Engineer: The target is an antitoxin Xre/MbcA/ParS-like toxin-binding domain-containing protein: MSVPANQVLNLQSDQTRKDLARTVAALFEKWGLSAEEQLLLLGMSPESRKVLPQYRRGERALPNAPDTLARVGYLLGIHKGLRLLFPESEALRFGWVKLRNRVLEGHTPLEVMLTDGLLGVARIARFIDFQRGQ

The starting binder is a nanobody, numbered sequentially along its chain: EVQLQESGGGLVQAGGSLRLSCAASGSDFGFFVMGWYRQAPGKQREVVAVIFAFEITSYVDSVKGRFTISRDNAKNTVYLQMNSLKPEDTAVYYCNVFHFGGHFTSEWGKGTLVTVSS

Here is the predicted structure of the unmutated complex.
């Protein structure tokens, strides 16, 4: 069966998960996140801090775990949505997660994501999708 | 739902160049990764090039140094610049997008034929 050859991404491939790790690490740098914030968004313990430079350098693949991959998917989806909402402003695209938002009861999108785990990340991704539909 | 429109295929002599384009339209929820795949007669479809955010790219070894994938984020369009074409590059080239987040879908274009004559 040739099913993996017909997919855009083979998530069982270490190289694909290394490329995703580099990609999400680049996003975290653009968002200006601390190591602790990056670990929280990835659902990783504070003891995992050493993996972050390895992700940035493409030396370590993301775990092939549904929680991690879902988080990365949502995070990169948020970036995609912000690029569509703010096509002319790189500063707004990368600063948006730190802007207080009335619909979020005065919280920043980043605060929601850090506090509510995977559900928080998914909520912000859905919020972006809703904004694009207006 | 994303719809993909490929263009740029054709007949070219060995050593020549072609540029393929793939425009994505429709819903973009979780839209993130775009790529080019190809299928030669009697062979399985294989990855050619993939582009992630921040210009992070990946290529199959046989095209490294000859093909370049790029993206115009404003147009939601991916390009494949194919230089130094060889007869073994002859195939139908397909565009693909992979959606992340709450929408895990993969969409394929209809393909564009590239024929490289010797």
């Amino acid at each position: 069966m040739s099913v993996p050859a017909n997919q855009v991404l083979n998530l069982q491939s270490d190289q694909t998960r290394k490329d995703l790790a580099r990609t999400v690490a680049a996003l975290f740098e653009k968002w200006g996140l601390s190591a602790e914030e990056q670990l929280l968004l990835l659902g990783m313990s504070p003891e995992s801090r050493k993996v972050l430079p390895q992700y940035r350098r493409g030396e370590r693949a993301l775990p092939n775990a549904p929680d991690t991959l879902a988080r990365v998917g949502y995070l990169l989806g948020i970036h995609k949505g912000l690029r569509l909402l703010f096509p002319e402003s790189e500063a707004l695209r990368f600063g948006w997660v730190k802007l207080r938002n009335r619909v979020l009861e005065g919280h920043t999108p980043l605060e929601v994501m850090l506090t509510d785990g995977l559900l928080g990340v998914a909520r912000i991704a859905r919020f972006i999708d809703f904004q694009r539909g207006q | 739902e994303v719809q993909l429109q490929e263009s740029g295929g054709g007949l070219v002599q060995a050593g020549g160049s072609l540029r393929l384009s793939c425009a994505a339209s429709g819903s973009d929820f979780g839209f993130f990764v775009m790529g080019w795949y190809r299928q030669a007669p009697g062979k399985q479809r294989e990855v050619v090039a993939v582009i992630f955010a921040f210009e992070i790219t990946s290529y199959v070894d046989s095209v490294k140094g000859r093909f370049t994938i790029s993206r115009d984020n404003a147009k939601n369009t991916v390009y494949l610049q194919m230089n130094s074409l060889k007869p073994e590059d002859t195939a139908v080239y397909y565009c693909n997008v992979f959606h992340f987040g709450g929408h895990f879908t993969s969409e394929w274009g209809k393909g564009t034929l590239v024929t490289v004559s010797s």

Analyst: All structures and outcomes here are computed from predicted binding interfaces, not measured.

Engineer: Could aspartate in place of the binder's Ser58, with serine in place of Asp28, arginine in place of Gly101 and leucine in place of Ser106, weaken the interaction?

Analyst: Unlikely; predicted binding stays similar, and the starting design is kept. In CDR2, Asp58 hydrogen-bonds to target Gln15 but sits near the like-charged Asp19. In CDR1, Ser28 gives up salt bridges to target Lys80 and Arg132. In CDR3, Leu106 meets target Leu9, while Arg101 finds no lasting partner. Gains and losses may cancel.

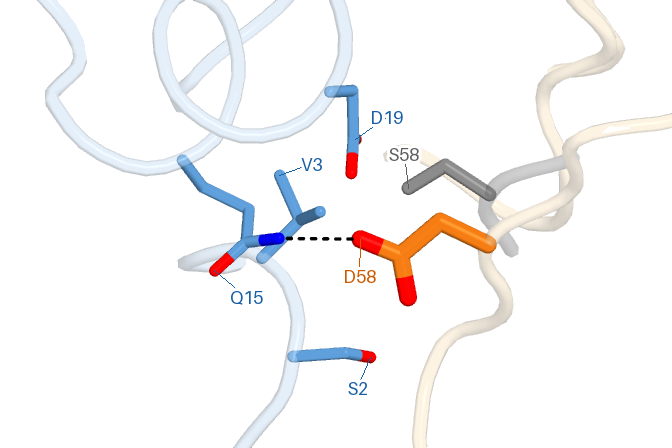
Aspartate in place of Ser58 near target Gln15 and Asp19, with the old side chain gray, the new one orange and target residues blue. Here and below, any dashes link polar atoms that lie close in one sampled model; only those that persist from model to model count as bonds in the text.

Engineer: Can aspartate in place of Gly102 in CDR3 be regarded as beneficial?

Analyst: No, it is predicted to be inconsequential and is not kept. Glycine grazes target Tyr74 and aspartate rests against it, but the new charge gains no salt bridge.

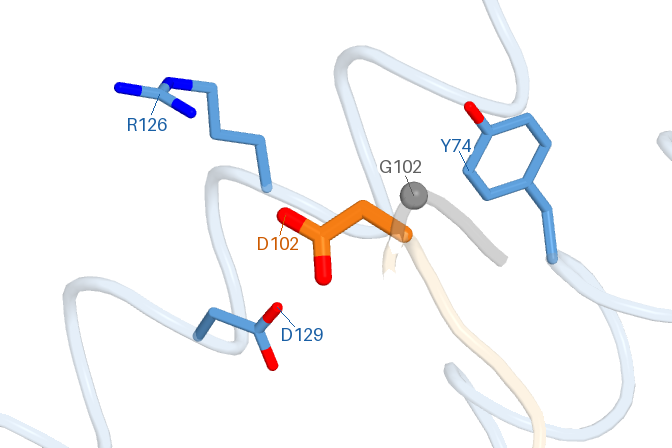
Aspartate in place of Gly102, with target Tyr74, Arg126 and Asp129.

Engineer: Is tyrosine in place of Phe31 in CDR1 expected to increase affinity?

Analyst: No change is expected, so Phe31 stays. Phenylalanine lies against target Lys80, whereas tyrosine holds no stable contact, which suggests that this packing contributes little.

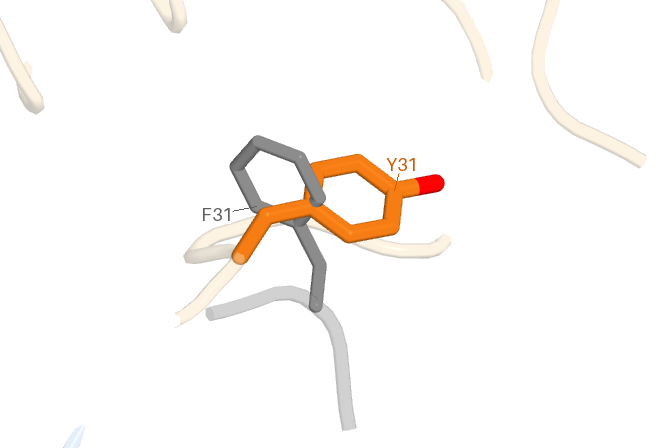
Tyrosine in place of Phe31, with the old binder overlaid on the new pose and no target residue near enough to draw.

Engineer: Would the binder do less well with leucine in place of Gly30, tyrosine in place of Phe32, isoleucine in place of Val33 and proline in place of Ser58?

Analyst: Yes, it is predicted to bind far less well, and the mutations are dropped. In CDR1, Leu30 reaches target Lys80 and Ile33 still meets Leu9, but Tyr32 loses phenylalanine's hydrophobic contact with target Leu76. Pro58 presses against target Asp19. The binder also shifts position, and no single mutation can be blamed.

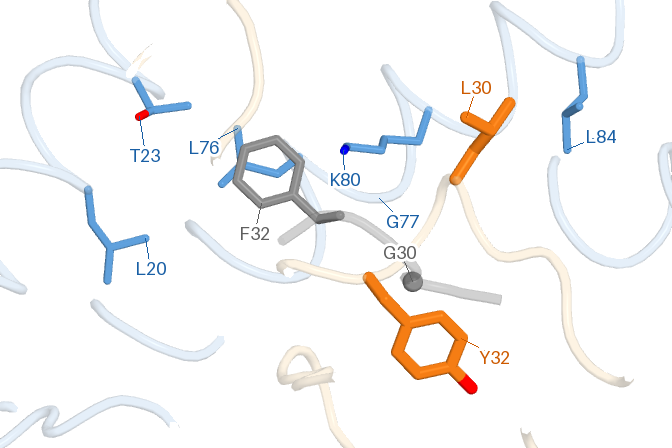
Tyrosine in place of Phe32 and leucine in place of Gly30, with target Leu76 and Lys80.

Engineer: Does the variant with tyrosine in place of Phe100 in CDR3 outperform the best design so far?

Analyst: Yes, it does in the predictions, and Tyr100 is carried forward. Phenylalanine contacts target Leu20 and Gly73, while tyrosine lies along a target helix at Ala70, Gly73 and Tyr74. Small alanine and glycine residues leave room for a flat ring, and the hydroxyl may favor this placement, though no hydrogen bond appears.

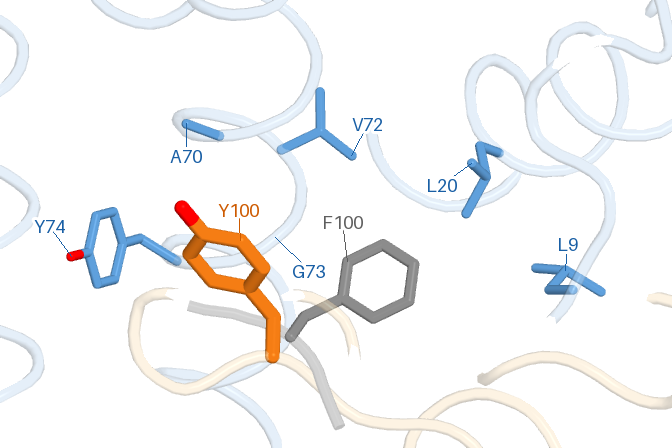
Tyrosine in place of Phe100, with target Leu20, Ala70, Gly73 and Tyr74.

Engineer: Is binding worse or better with leucine in place of Ala53 in CDR2?

Analyst: Far worse, as modelled, so Ala53 stays. Alanine only brushes target Thr23 and His79, and leucine presses on both. The binder's Phe98 and Phe104 gain contact with target Leu20, but its Phe52 loses Leu20, its Ile56 loses Thr23, and its Ser58 loses a hydrogen bond to Asp19. The added bulk probably unseats CDR2.

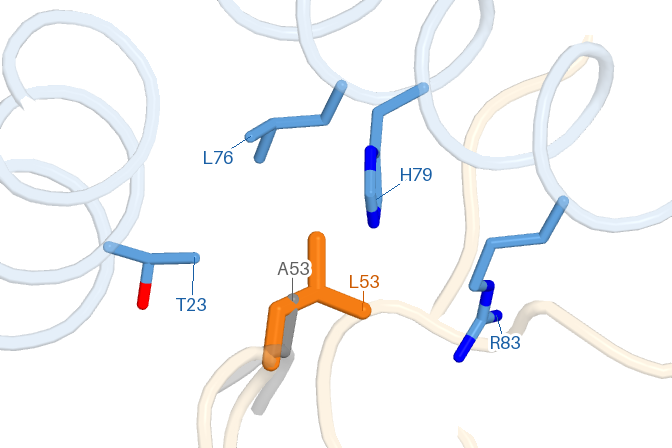
Leucine in place of Ala53, with target Thr23 and His79.

Engineer: Could serine in place of Ile56, glutamine in place of both Asn96 and His99, and valine in place of Phe98 weaken the binder's hold?

Analyst: Yes, it is predicted to weaken greatly, and none is kept. Beforehand, Ile56 covers target Arg22 and Thr23, and Phe98 covers target Val8 and Leu9, while the other two have no lasting contacts. Shrinking two hydrophobic side chains may remove support, but the variant cannot be placed reliably, so its contacts are unknown.

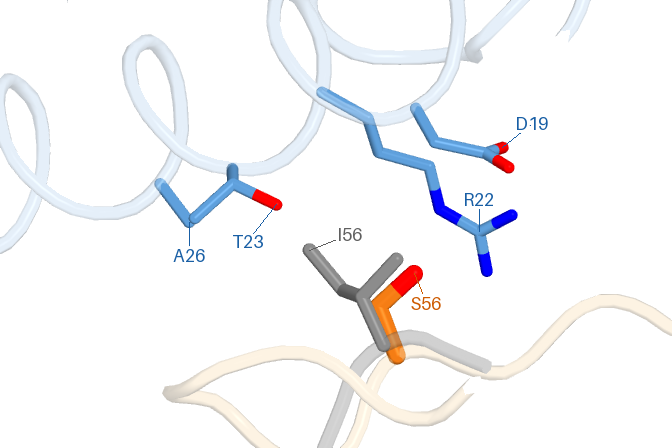
Serine in place of Ile56, with target Arg22 and Thr23.

Engineer: Can glutamine in place of the binder's Tyr100 be considered beneficial?

Analyst: No, it is predicted to be detrimental, so tyrosine remains. Glutamine abandons target Ala70, Gly73 and Tyr74 and only skims Lys80, while binder Phe104 trades target Leu69 for Leu9. A flexible amide seems a poor substitute for the broad ring.

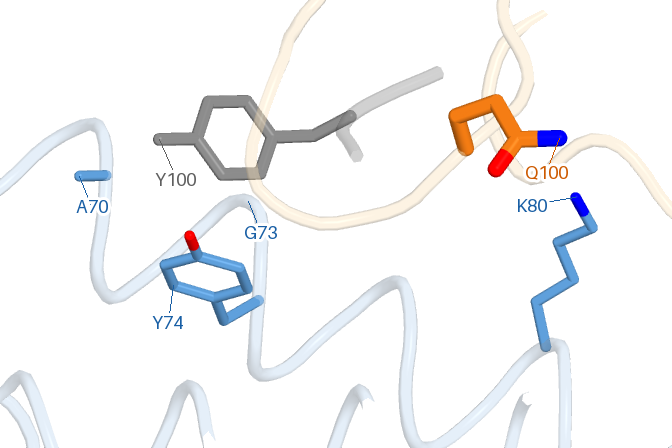
Glutamine in place of Tyr100, with target Ala70, Gly73, Tyr74 and Lys80.

Engineer: Is isoleucine in place of Ser106 in CDR3 expected to raise affinity?

Analyst: No, a large decrease is expected, and serine stays. Isoleucine sits against target Val8, which serine hardly reaches, so the contacts do not explain the loss. Leucine here is part of an earlier neutral step, so size alone is a doubtful explanation.

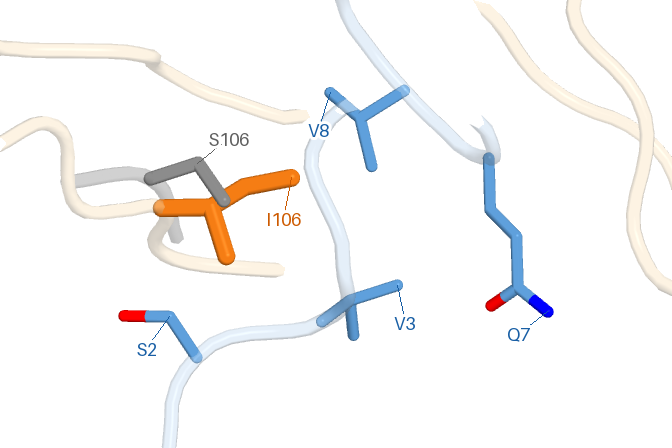
Isoleucine in place of Ser106, with target Gln7 and Val8.

Engineer: Would the variant with threonine in place of the binder's Ala53 bind less well than the best design so far?

Analyst: Yes, far less well by prediction, and it is discarded. Threonine makes fuller contact with target Thr23 than alanine does. Since polar threonine and hydrophobic leucine both fare badly, the likely constraint is space.

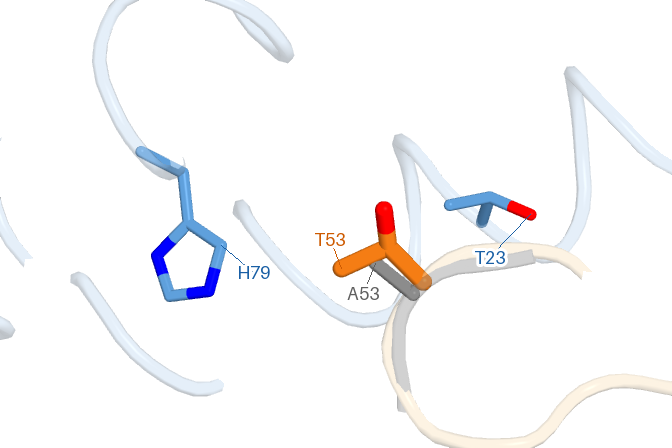
Threonine in place of Ala53, with target Thr23 and His79.

Engineer: Does a binder with isoleucine in place of Phe29, tyrosine in place of Phe52, asparagine in place of Ser58 and leucine in place of Phe98 outperform the best design so far?

Analyst: Yes, it is predicted to bind better, and all four mutations are carried forward with Tyr100. Tyr52 keeps the ring's contacts with target Asp19, Leu20 and Thr23 and adds a hydrogen bond to Asp19. Asn58 preserves serine's hydrogen bond to that aspartate and adds packing against it and target Gln15. Ile29, replacing a ring with no stable contact, grazes target Lys80, which binder Phe31 now rests against. Leu98 gives up packing on target Val8 and only brushes Leu9. Two donors around one carboxylate could explain the gain, but this step isolates no mutation.

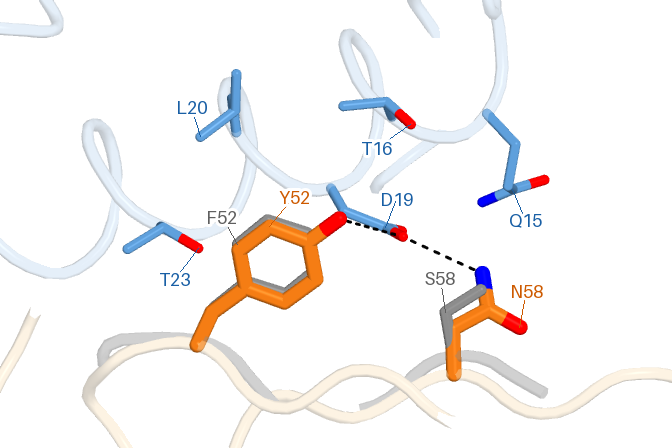
Tyrosine in place of Phe52 and asparagine in place of Ser58, with target Gln15, Asp19, Leu20 and Thr23.

Engineer: Is binding worse or better when the binder has threonine in place of Gly30, leucine in place of Ile56, glutamine in place of Leu98 and isoleucine in place of Tyr100?

Analyst: Far worse in the predictions, so none is adopted. Thr30 and Gln98 settle against target Lys80 and Leu9 respectively, and Leu56 keeps isoleucine's partners. Ile100, however, retains only target Gly73 from the patch tyrosine covers. Losing the ring may matter, though the binder also moves and its Phe31 and Asn58 lose contacts.

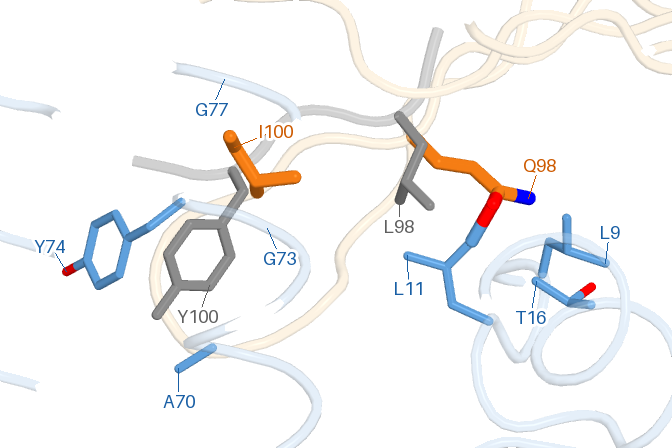
Isoleucine in place of Tyr100 and glutamine in place of Leu98, with target Leu9, Ala70, Gly73 and Tyr74.

Engineer: Could tryptophan in place of the binder's Tyr52, serine in place of Thr57, and threonine in place of both Gly30 and Leu98 weaken the interaction?

Analyst: Yes, weaker binding is predicted, and the set is dropped. Trp52 spreads onto target Leu9 and Thr16 but lacks the hydrogen bond to Asp19. Thr98 meets target Leu9, while Thr30 and Ser57 have no steady partners. The pose changes, costing binder Asn58 its packing on target Asp19 and binder Asp28 its salt bridge to Arg132. The wider coverage may not repay those losses.

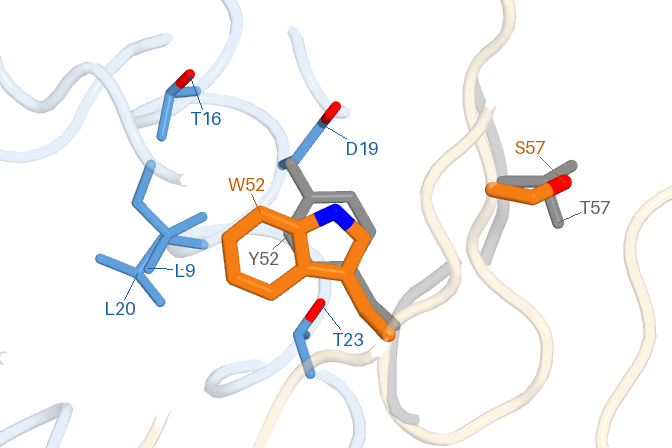
Tryptophan in place of Tyr52 and serine in place of Thr57, with target Leu9, Thr16 and Asp19.

Engineer: Can tyrosine in place of both Phe31 and Phe32, phenylalanine in place of Tyr52 and glutamine in place of Tyr100 be regarded as beneficial to the binder?

Analyst: No, the computed effect is strongly detrimental, and none is retained. Tyr31 still meets target Lys80, and Tyr32 adds target Leu76 and Gly77. Phe52 cannot hydrogen-bond to target Asp19. Gln100 loses target Ala70, although it reaches Gly77 and bonds to the backbone of Tyr74. Glutamine here is unfavorable alone, so it plausibly contributes.

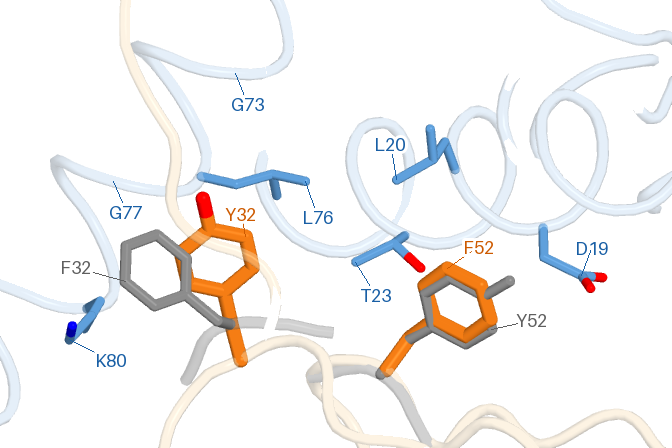
Phenylalanine in place of Tyr52 and tyrosine in place of Phe32, with target Asp19, Leu76, Gly77 and Lys80.

Engineer: Is asparagine in place of the binder's Asp28 expected to increase affinity?

Analyst: No, about the same affinity is expected, so Asp28 stays. Aspartate makes a salt bridge with target Arg132 and a backbone hydrogen bond with Lys80. Asparagine instead lies against Arg132 and hydrogen-bonds to it, suggesting that the charge is dispensable.

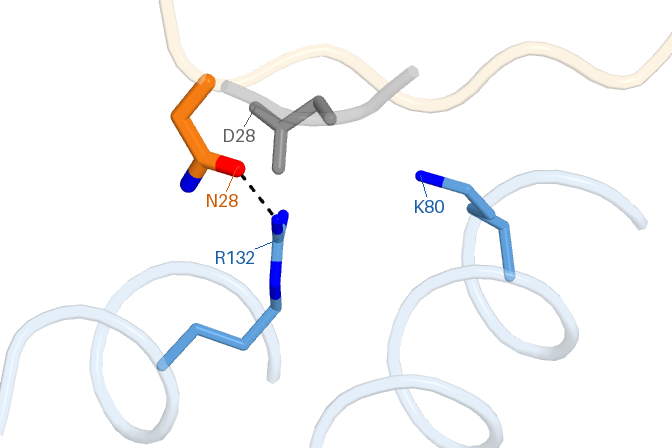
Asparagine in place of Asp28, with target Lys80 and Arg132.

Engineer: Would the binder do less well with leucine in place of Phe31, valine in place of Gly35, and tyrosine in place of both Phe54 and Asn58?

Analyst: Yes, modelled binding is far weaker, and the mutations are set aside. Leu31 adds target His79 and Arg83, and Val35 reaches target Leu9. Tyr54 hydrogen-bonds to target His79 but loses Lys30, while Tyr58 loses the bond to target Asp19. The binder shifts, its Tyr100 leaving target Ala70 and Tyr74 and its Asp28 losing the salt bridge. These disruptions may outweigh the additions, with no single cause identifiable.

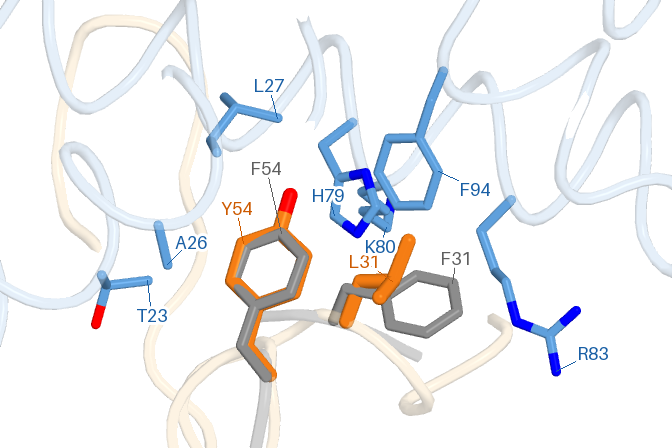
Tyrosine in place of Phe54 and leucine in place of Phe31, with target Thr23, His79, Lys80 and Phe94.

Engineer: Which design is best overall?

Analyst: The predictions favor the binder carrying Ile29, Tyr52, Asn58, Leu98 and Tyr100: EVQLQESGGGLVQAGGSLRLSCAASGSDIGFFVMGWYRQAPGKQREVVAVIYAFEITNYVDSVKGRFTISRDNAKNTVYLQMNSLKPEDTAVYYCNVLHYGGHFTSEWGKGTLVTVSS

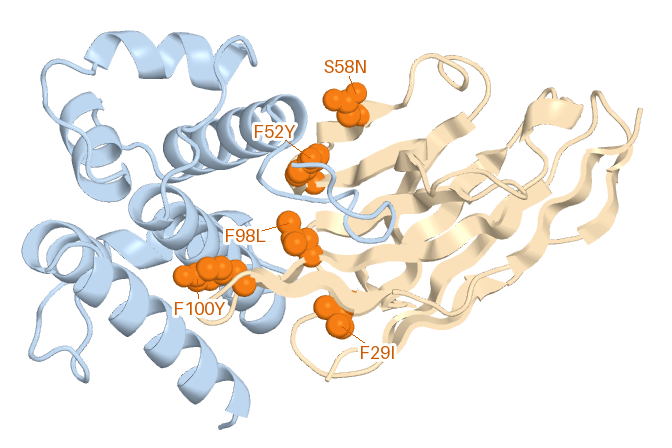
The whole final complex, with the target pale blue, the binder pale orange and side chains that differ from the start as orange spheres.

Engineer: What does this target want from a binder?

Analyst: The predictions favor aromatic rings against its helices. Binder Tyr100, the only gain traced to a single mutation, covers target Ala70, Gly73 and Tyr74, with binder Phe104 nearby on Leu11, Leu69 and Gly73. In CDR2, Phe54 occupies a largely hydrophobic patch including target Ala26, Leu27 and Phe94, and Ile56 covers target Arg22 and Thr23. Hydrogen-bond donors at binder positions 52 and 58 appear to suit target Asp19, though that evidence comes from combined mutations. Binder positions 28, 31 and 102 tolerate the single changes tried.

In the binder, the predictions argue against enlarging Ala53, putting isoleucine at 106 or removing the ring at 100. Extra contact alone is no guide to predicted affinity, especially when it displaces existing CDR2 and CDR3 interactions.